# A minibinder against a DUF4136 domain-containing protein

The surface covered by the binder ran across several strands, their neighbouring loops and a flanking helix, mixing exposed aromatic rings and prolines with charged side chains. It belonged to a DUF4136 domain-containing protein from an unclassified Elusimicrobiota bacterium, and the binder was a helical chain of 64 residues.

Target sequence: MLVGAIAHSGEWSVFEDAFIRFEYPKSWRAVGPLAGEELSKPGYIVLSPESGGLPGPMDIYLTHKATFDTDPNIREKISRDLTGYVKDGWRLLGSTEQMTVPGGRCTLYRVESKQNEACPSGDDPKALCHNLRIQTECSTDSARRVSVTMLLTPYPELGKPAEDTRKQLGIYERFIKSLSFK

Starting binder: MKKYLERALEVLRDEKNEEIYKEVMEKAKDEEGREKAKKILRDRFGPDDGDELFEFLLEELRRR

Structure prediction before any mutation:
């Protein structure tokens, strides 16, 4: 009884080390080689729902690089990503959005796929859905780069993400707004 | 410059990522499978980072 109260589904956990602070849902877990380590090292971490099993594309992937290991020009990186997405049949939804977080600046954008993904409902196993991806590129004041991506639950109607997809959007956006770089 | 890529490869070999690593390495063994392997990485890391990781993995395959 009391133990169940400490595993609240609506609560968020905080991760903080010498490089970064962020929040993520308490029911989610950090997976990957940097789980349990400082994110000051180059590499990546996956934030995955506990019930999601193995890491997949519908998890939050955060990649950390020092600028000497990557292209420092965020606009050119985003241009290369968008070129690749368009070649793969995705389209940009709206425009890129710029935001400031403590210790850095980020640019966020969304791409939507053609109707070529299996739908999550089981009513028609041949039904195809659209996919949505959010990607965020940050430059920190400490000359580092952070890339965050998440593929979201597919939905059947172009431009109208379903409830599950919108819930994932809310989680991703709250996560991104919680970022703080040191 | 290669510390990020070396760490990413080390990470992909981790138990939690083993299925991703195995699928990518198996598909990358021949020319026809390489685009599919690249897509697996692009789906998780985006086109730019995914392609960069893929090229790093190809260098690892050639060294084996």
């Amino acid at each position: 009884m009391l133990v169940g109260a400490i595993a609240h589904s609506g609560e968020w956990s905080v991760f903080e080390d010498a490089f970064i602070r962020f929040e993520y849902p308490k029911s989610w877990r950090a997976v990957g080689p940097l789980a349990g380590e400082e994110l000051s090292k180059p590499g990546y971490i996956v934030l995955s729902p506990e019930s999601g099993g193995l890491p997949g594309p519908m998890d939050i992937y955060l990649t950390h690089k020092a600028t000497f290991d990557t292209d420092p020009n965020i606009r050119e990186k985003i241009s290369r990503d968008l070129t690749g997405y368009v070649k793969d049949g995705w389209r940009l939804l709206g425009s890129t959005e710029q935001m400031t977080v403590p210790g850095g600046r980020c640019t966020l954008y969304r791409v939507e796929s053609k109707q070529n993904e299996a739908c999550p409902s089981g009513d028609d196993p041949k039904a195809l859905c659209h996919n949505l991806r959010i990607q965020t590129e940050c430059s920190t004041d400490s000359a580092r780069r952070v890339s965050v991506t998440m593929l979201l639950t597919p939905y059947p109607e172009l431009g109208k993400p379903a409830e599950d997809t919108r819930k994932q959007l809310g989680i991703y956006e709250r996560f991104i707004k919680s970022l703080s770089f040191k | 410059m290669k510390k990020y890529l070396e760490r990413a490869l080390e990470v992909l070999r981790d138990e939690k990522n083993e299925e991703i690593y195995k699928e990518v390495m198996e598909k990358a063994k021949d020319e026809e499978g390489r685009e599919k392997a690249k897509k697996i990485l692009r789906d998780r890391f985006g086109p730019d980072d995914g392609d960069e990781l893929f090229e790093f993995l190809l260098e690892e395959l050639r060294r084996r």

All structures and binding effects here were computed, and only experiments could confirm them. Each mutant was built from, and compared with, the best design up to that point, called the reference. All changes were in the binder.

## Mutant 1

Predicted binding with p.Arg7Glu and p.Asp48Glu was weaker than for the starting reference. In binder helix 1, Arg7 had paired with target Glu37 and hydrogen-bonded to the backbone of target Pro42; glutamate lost both interactions. In helix 4, Glu48 kept the salt bridge to target Arg80 but brought its charge near target Asp81. Either effect could have contributed.

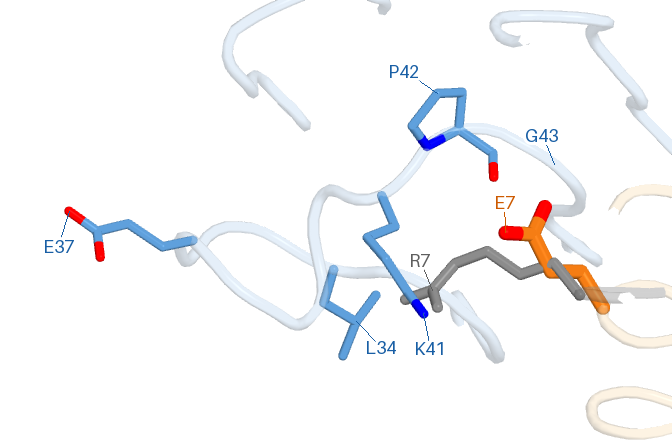
The p.Arg7Glu change near target Glu37, Lys41 and Pro42, with the old side chain gray, the new one orange and target residues blue. The close-ups each come from a single predicted structure, whose polar contacts are dashed; the text goes by what most predictions agree on, which may be fewer bonds.

## Mutant 2

With p.Arg44Gln and p.Pro47Tyr, binding was expected to fall sharply. Arg44, in binder helix 3, had lain against target Gly56, Pro57 and Tyr61, and Pro47, in helix 4, against target Asp81, Gly84 and Tyr85. Tyrosine may have been too bulky there, but the mutant had no reliable placement from which to judge.

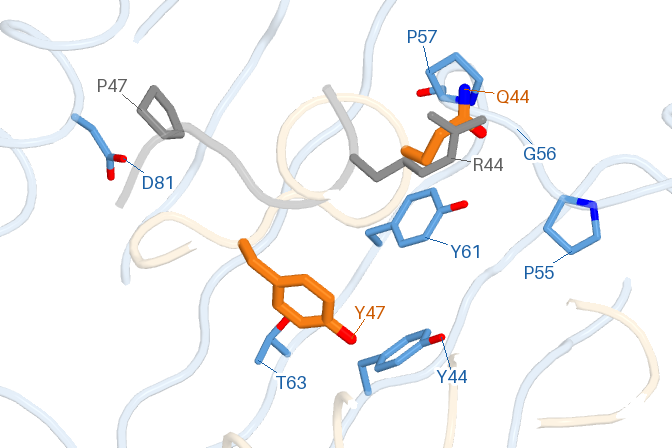
The p.Arg44Gln and p.Pro47Tyr changes laid onto the earlier pose, near target Pro57, Tyr61 and Asp81.

## Mutant 3

The mutant carrying p.Met1Lys, p.Lys16Ala, p.Arg44Val and p.Asp48Lys was a far weaker predicted binder. Binder loop residues Met1 and Lys16 had offered little favorable contact. Valine shortened the side chain beside target Tyr61, and lysine put a positive charge where Asp48 had paired with target Arg80. Both were plausible liabilities, although the binding mode was too uncertain to tell.

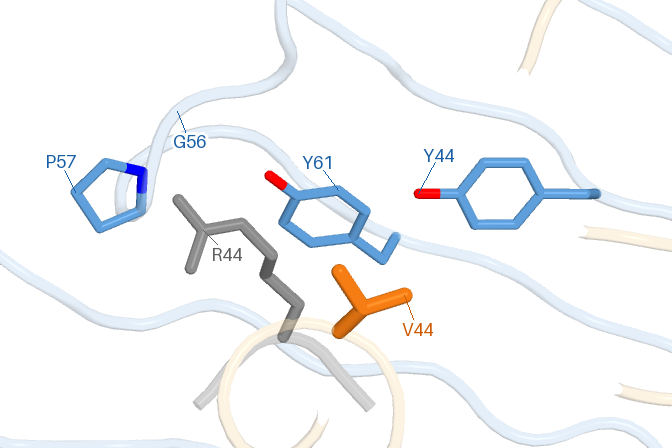
The p.Arg44Val change near target Tyr44, Pro57 and Tyr61.

## Mutant 4

As I read the prediction, p.Glu10Ala, p.Lys16Tyr, p.Asp43Phe and p.Asp48Tyr together were a gain for binding. Binder position 10 made no lasting contact either way. Lys16 had sat near the like charge of target Arg29, whereas Tyr16 rested on target Val46. In binder helix 3, Phe43 traded a salt bridge with target Arg133 for packing on target Trp90 and Leu151. Binder Tyr48 likewise gave up its salt bridge, lying along target Pro72, Lys77 and Arg80.

The pose shifted, and target Lys65 lost its salt bridges to the binder. Burying nonpolar surface probably outweighed the lost charge pairs, though no single ring could take the credit. This mutant became the reference.

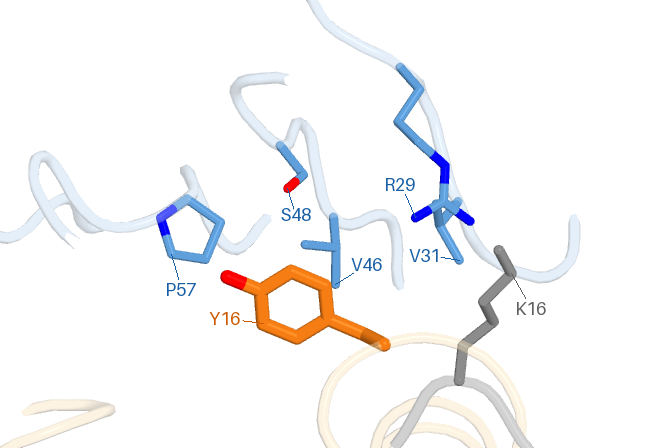
The p.Lys16Tyr change near target Arg29, Val31 and Val46.

## Mutant 5

Adding p.Arg7Glu, p.Asp14Asn and p.Phe56Ala was predicted to leave the binder better able to bind. Binder Arg7 had been close to the positive target Lys41; in another shifted pose, Glu7 packed on target Pro42 and Phe68 and hydrogen-bonded to the Ala66 backbone. Binder loop residue 14 gained contact with target Tyr44, while position 56 in helix 4 stayed off the interface. Binder Glu52 regained its salt bridge with target Lys65.

Glu7 had also appeared in mutant 1, so its value may have depended on the pose and accompanying changes. This became the reference.

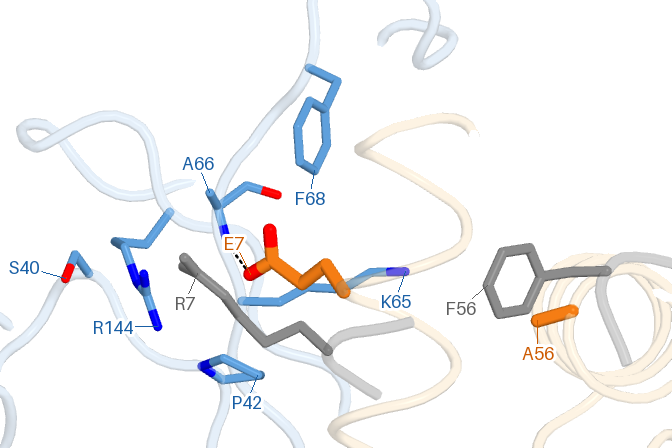
The p.Arg7Glu and p.Phe56Ala changes, with the old binder laid onto the new pose and target Pro42, Ala66 and Phe68 drawn.

## Mutant 6

Together, p.Glu7Lys, p.Arg44Lys, p.Phe45Trp and p.Gly46Glu greatly lowered predicted affinity. The first reversed the charge of the binder residue bonded to target Ala66, and the second removed a guanidinium from a residue hydrogen-bonded to target Tyr44 and Tyr61. The others added bulk at positions that had only grazed target Arg133. No dependable pose emerged to distinguish these effects.

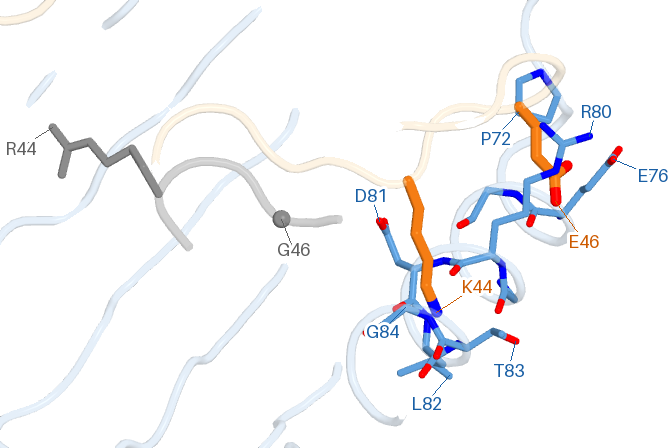
The p.Arg44Lys and p.Gly46Glu changes laid onto the earlier pose, with target Lys77, Arg80 and Asp81 drawn.

## Mutant 7

Modelled binding with p.Val11Ile and p.Asn14His was stronger than for the reference. In binder helix 1, Val11 had hardly reached target Tyr44 and Thr63, whereas isoleucine packed on target Pro42 and Tyr44. Binder His14 kept its contact with target Tyr44 and added Pro33. The slightly larger side chains apparently fitted this ring-lined patch better, and the pair was carried forward as the reference.

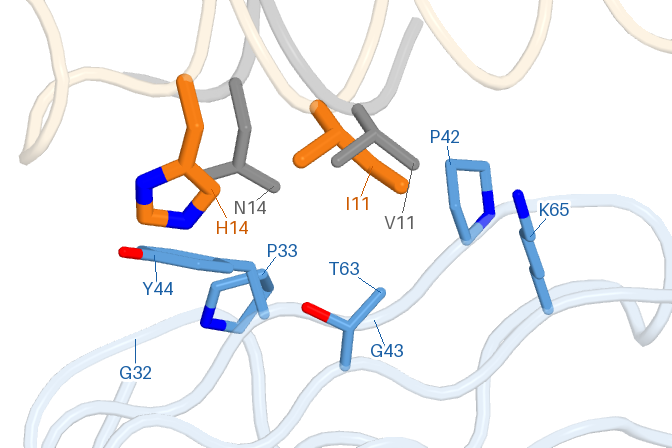
The p.Asn14His and p.Val11Ile changes near target Pro33, Pro42 and Tyr44.

## Mutant 8

With p.Tyr16Phe and p.Arg42Lys, binding was expected to drop steeply. Binder Tyr16 had covered target Val31, Gly32 and Val46, but phenylalanine held no stable contact, hinting that the hydroxyl helped position the ring. In binder helix 3, Lys42 kept the salt bridge to target Asp88 but lost arginine's hydrogen bond to the Gly84 backbone. The binder's Ile11 and Glu52 lost contacts too.

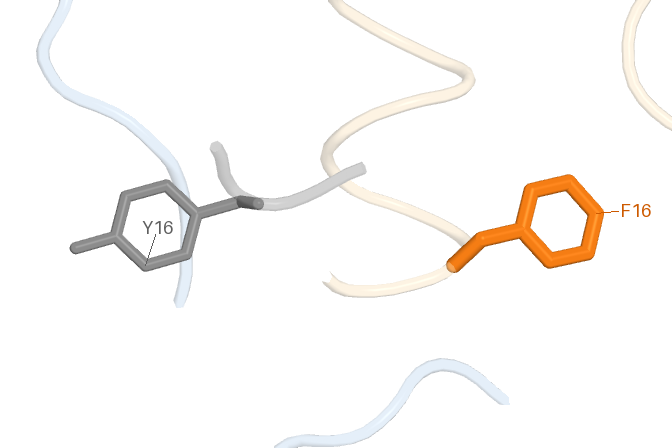
The p.Tyr16Phe change, with the old binder laid onto the new pose and no target residue near enough to draw.

## Mutant 9

The p.Lys3Thr and p.Arg42Lys mutant was the weaker binder in the prediction. In binder helix 1, Thr3 packed on target Phe68 as lysine had. Binder Lys42, however, lost the bond to target Gly84 and only brushed Asp88. That made it the likelier cause, since a single amine cannot span partners as readily as a guanidinium.

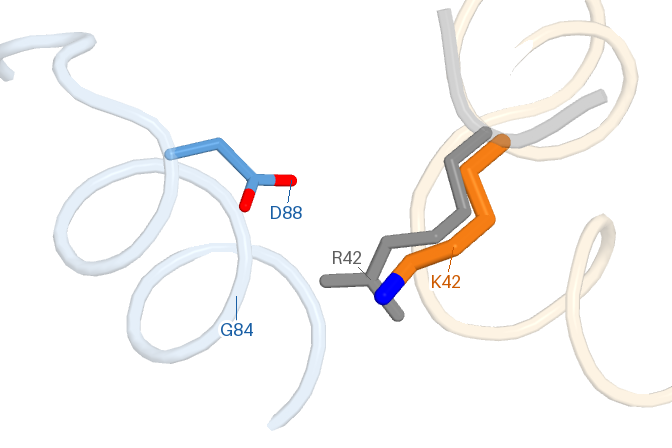
The p.Arg42Lys change beside target Gly84 and Asp88.

## Mutant 10

To my eye, p.Arg44Gln with p.Glu52Met was a loss for predicted binding. Binder Gln44 hydrogen-bonded to target Tyr61, replacing arginine's packing on that ring and its backbone bond with target Arg133. In binder helix 4, uncharged Met52 could not preserve the salt bridge to target Lys65. The new hydrogen bond seemingly failed to compensate.

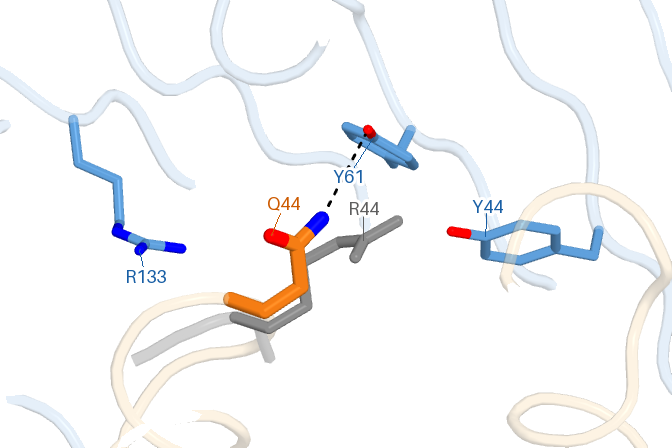
The p.Arg44Gln change near target Tyr44, Tyr61 and Arg133.

## Mutant 11

Combining p.His14Phe, p.Gly46Pro, p.Tyr48Thr and p.Leu53Phe left the binder much less able to bind, by the calculation. The pose moved, and binder Phe14 kept target Tyr44 but exchanged Pro33 for Pro55. Binder Pro46 reached target Gln135, while position 53 remained out of contact. Binder Thr48 hydrogen-bonded to target Asp81 but lost tyrosine's broad packing. That lost surface and a stiffer loop at position 46 were both possible causes.

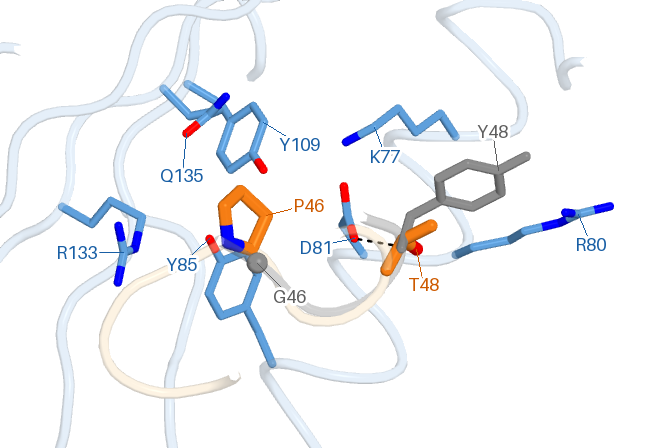
The p.Tyr48Thr and p.Gly46Pro changes near target Lys77, Arg80, Asp81 and Gln135.

## Mutant 12

The changes p.Phe43Tyr and p.Glu52Asp cut predicted affinity heavily. Binder Tyr43 still packed on target Trp90 and Leu151, and hydrogen-bonded to Asn131 where phenylalanine had packed. Binder Asp52, presumably too short, lost target Lys65. Burying a hydroxyl may also have cost something, but the contacts did not fully explain so large a fall.

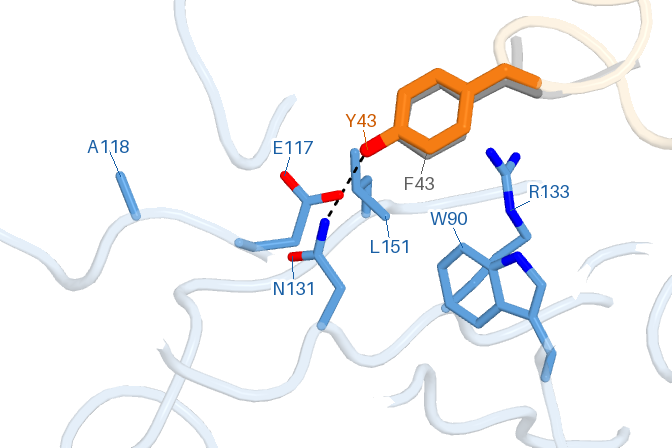
The p.Phe43Tyr change near target Trp90, Asn131 and Leu151.

## Mutant 13

Computed binding with p.Ala10Tyr and p.Tyr16Met was far below the reference. Binder Ala10 had only skimmed target Pro42; tyrosine packed on target Pro33 and Tyr44, while Met16 lost the patch around target Val31. The pose shifted, and the binder's Ile11, His14 and Asn17 each lost a contact, suggesting that the new ring displaced its neighbours.

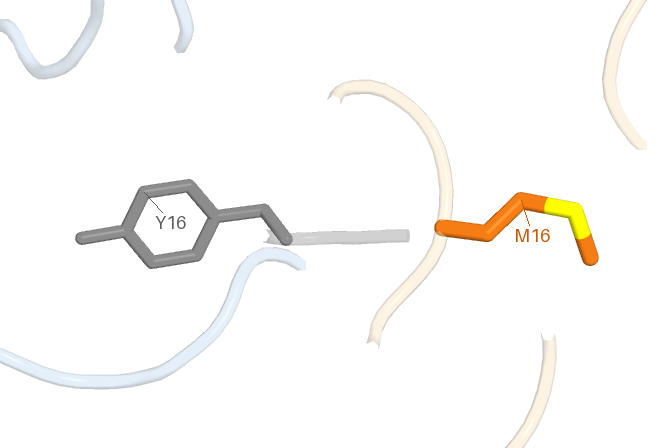
The p.Tyr16Met change, with the old binder laid onto the new pose and no target residue within drawing range.

## Mutant 14

With p.Tyr4Leu and p.Glu7Trp, binding was expected to decrease. In binder helix 1, leucine scarcely reached target Phe68, on which Tyr4 had rested. Binder Trp7 packed on target Pro42 and Lys65 but gave up Phe68 and the Ala66 hydrogen bond. The binder's Ile11, His14 and Glu52 also lost contacts, perhaps because the indole crowded the site.

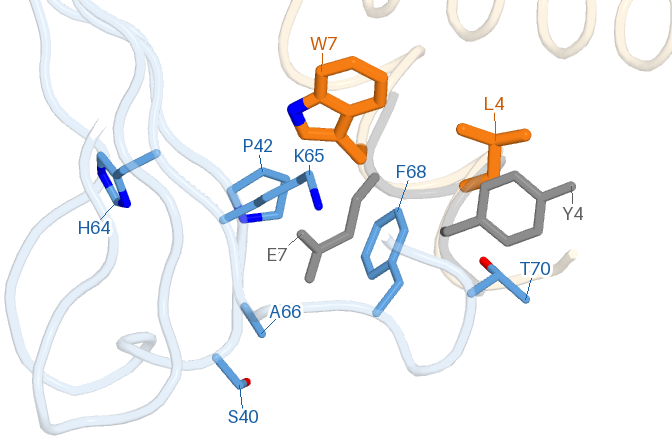
The p.Glu7Trp and p.Tyr4Leu changes near target Pro42, Lys65, Ala66 and Phe68.

## Mutant 15

The mutant with p.Lys3Asn, p.Tyr4Gln, p.Glu7Arg and p.Pro47Val was the weaker predicted binder. Binder Asn3 and Val47 preserved their predecessors' packing, and Gln4 kept target Phe68 while adding hydrogen bonds to target Thr70 and Asp71. Binder Arg7, though, lost the bond to target Ala66 and approached the like charge of target Lys65, making it my main suspect.

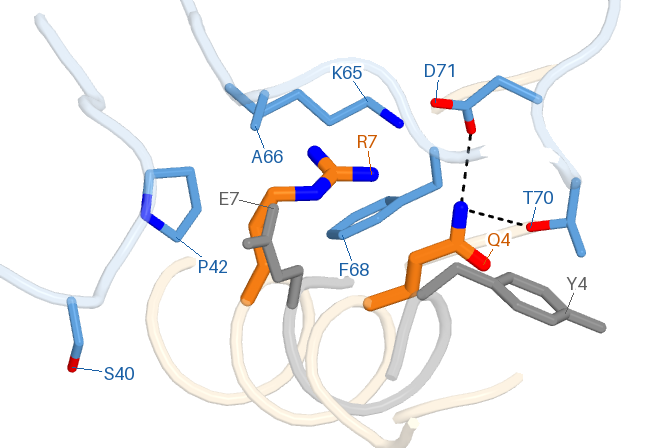
The p.Glu7Arg and p.Tyr4Gln changes near target Lys65, Phe68, Thr70 and Asp71.

## Mutant 16

I took p.Glu7Asp, p.Arg42Lys, p.Phe43Tyr and p.Glu52Asp together as a large predicted loss. Binder Asp7 retained only target Pro42, Lys42 and Asp52 lost their salt bridges, and Tyr43 no longer packed on target Trp90. Every charge was conserved, so reach and shape probably mattered.

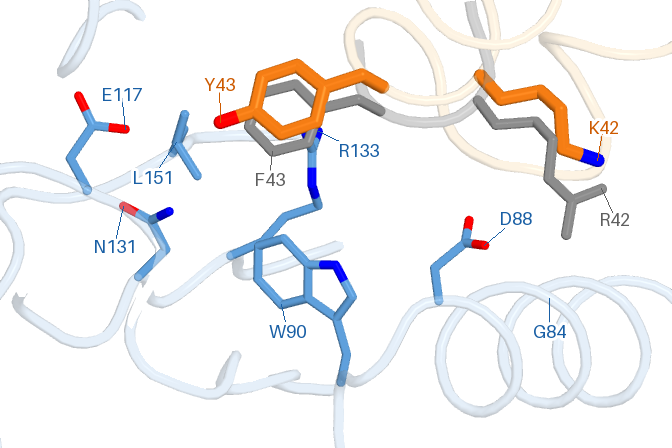
The p.Phe43Tyr and p.Arg42Lys changes near target Gly84, Asp88, Trp90 and Leu151.

## What the predictions favored

The best design was mutant 7, which also carried the changes of mutants 4 and 5. It had a confidently modelled interface and far better predicted binding than the start.

Final binder: MKKYLEEALAILRHEYNEEIYKEVMEKAKDEEGREKAKKILRFRFGPYDGDELFEALLEELRRR

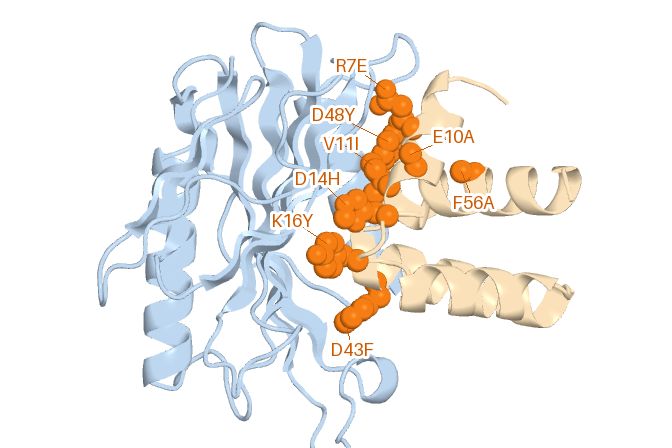
The final complex, with the target pale blue, the binder pale orange and side chains that differ from the start as orange spheres.

Changes always came in groups, so individual preferences remained inferences. The predictions favored aromatic binder residues on separate target patches: Tyr16 on Val31 and Val46, Phe43 on Trp90 and Leu151, and Tyr48 along Pro72, Lys77 and Arg80. Binder Ile11 and His14 suited the target's Pro33, Pro42 and Tyr44, while compact Pro47 fitted against the target helix.

At the polar sites, they favored long side chains: binder Glu7 to reach the target's Ala66 backbone, Arg42 for target Gly84 and Asp88, Arg44 against target Tyr61, and Glu52 for target Lys65. Things to avoid in this pose were shortening those residues, adding bulk at binder positions 7, 10 or 46, placing a positive charge at 7, and swapping tyrosine and phenylalanine at 16 or 43.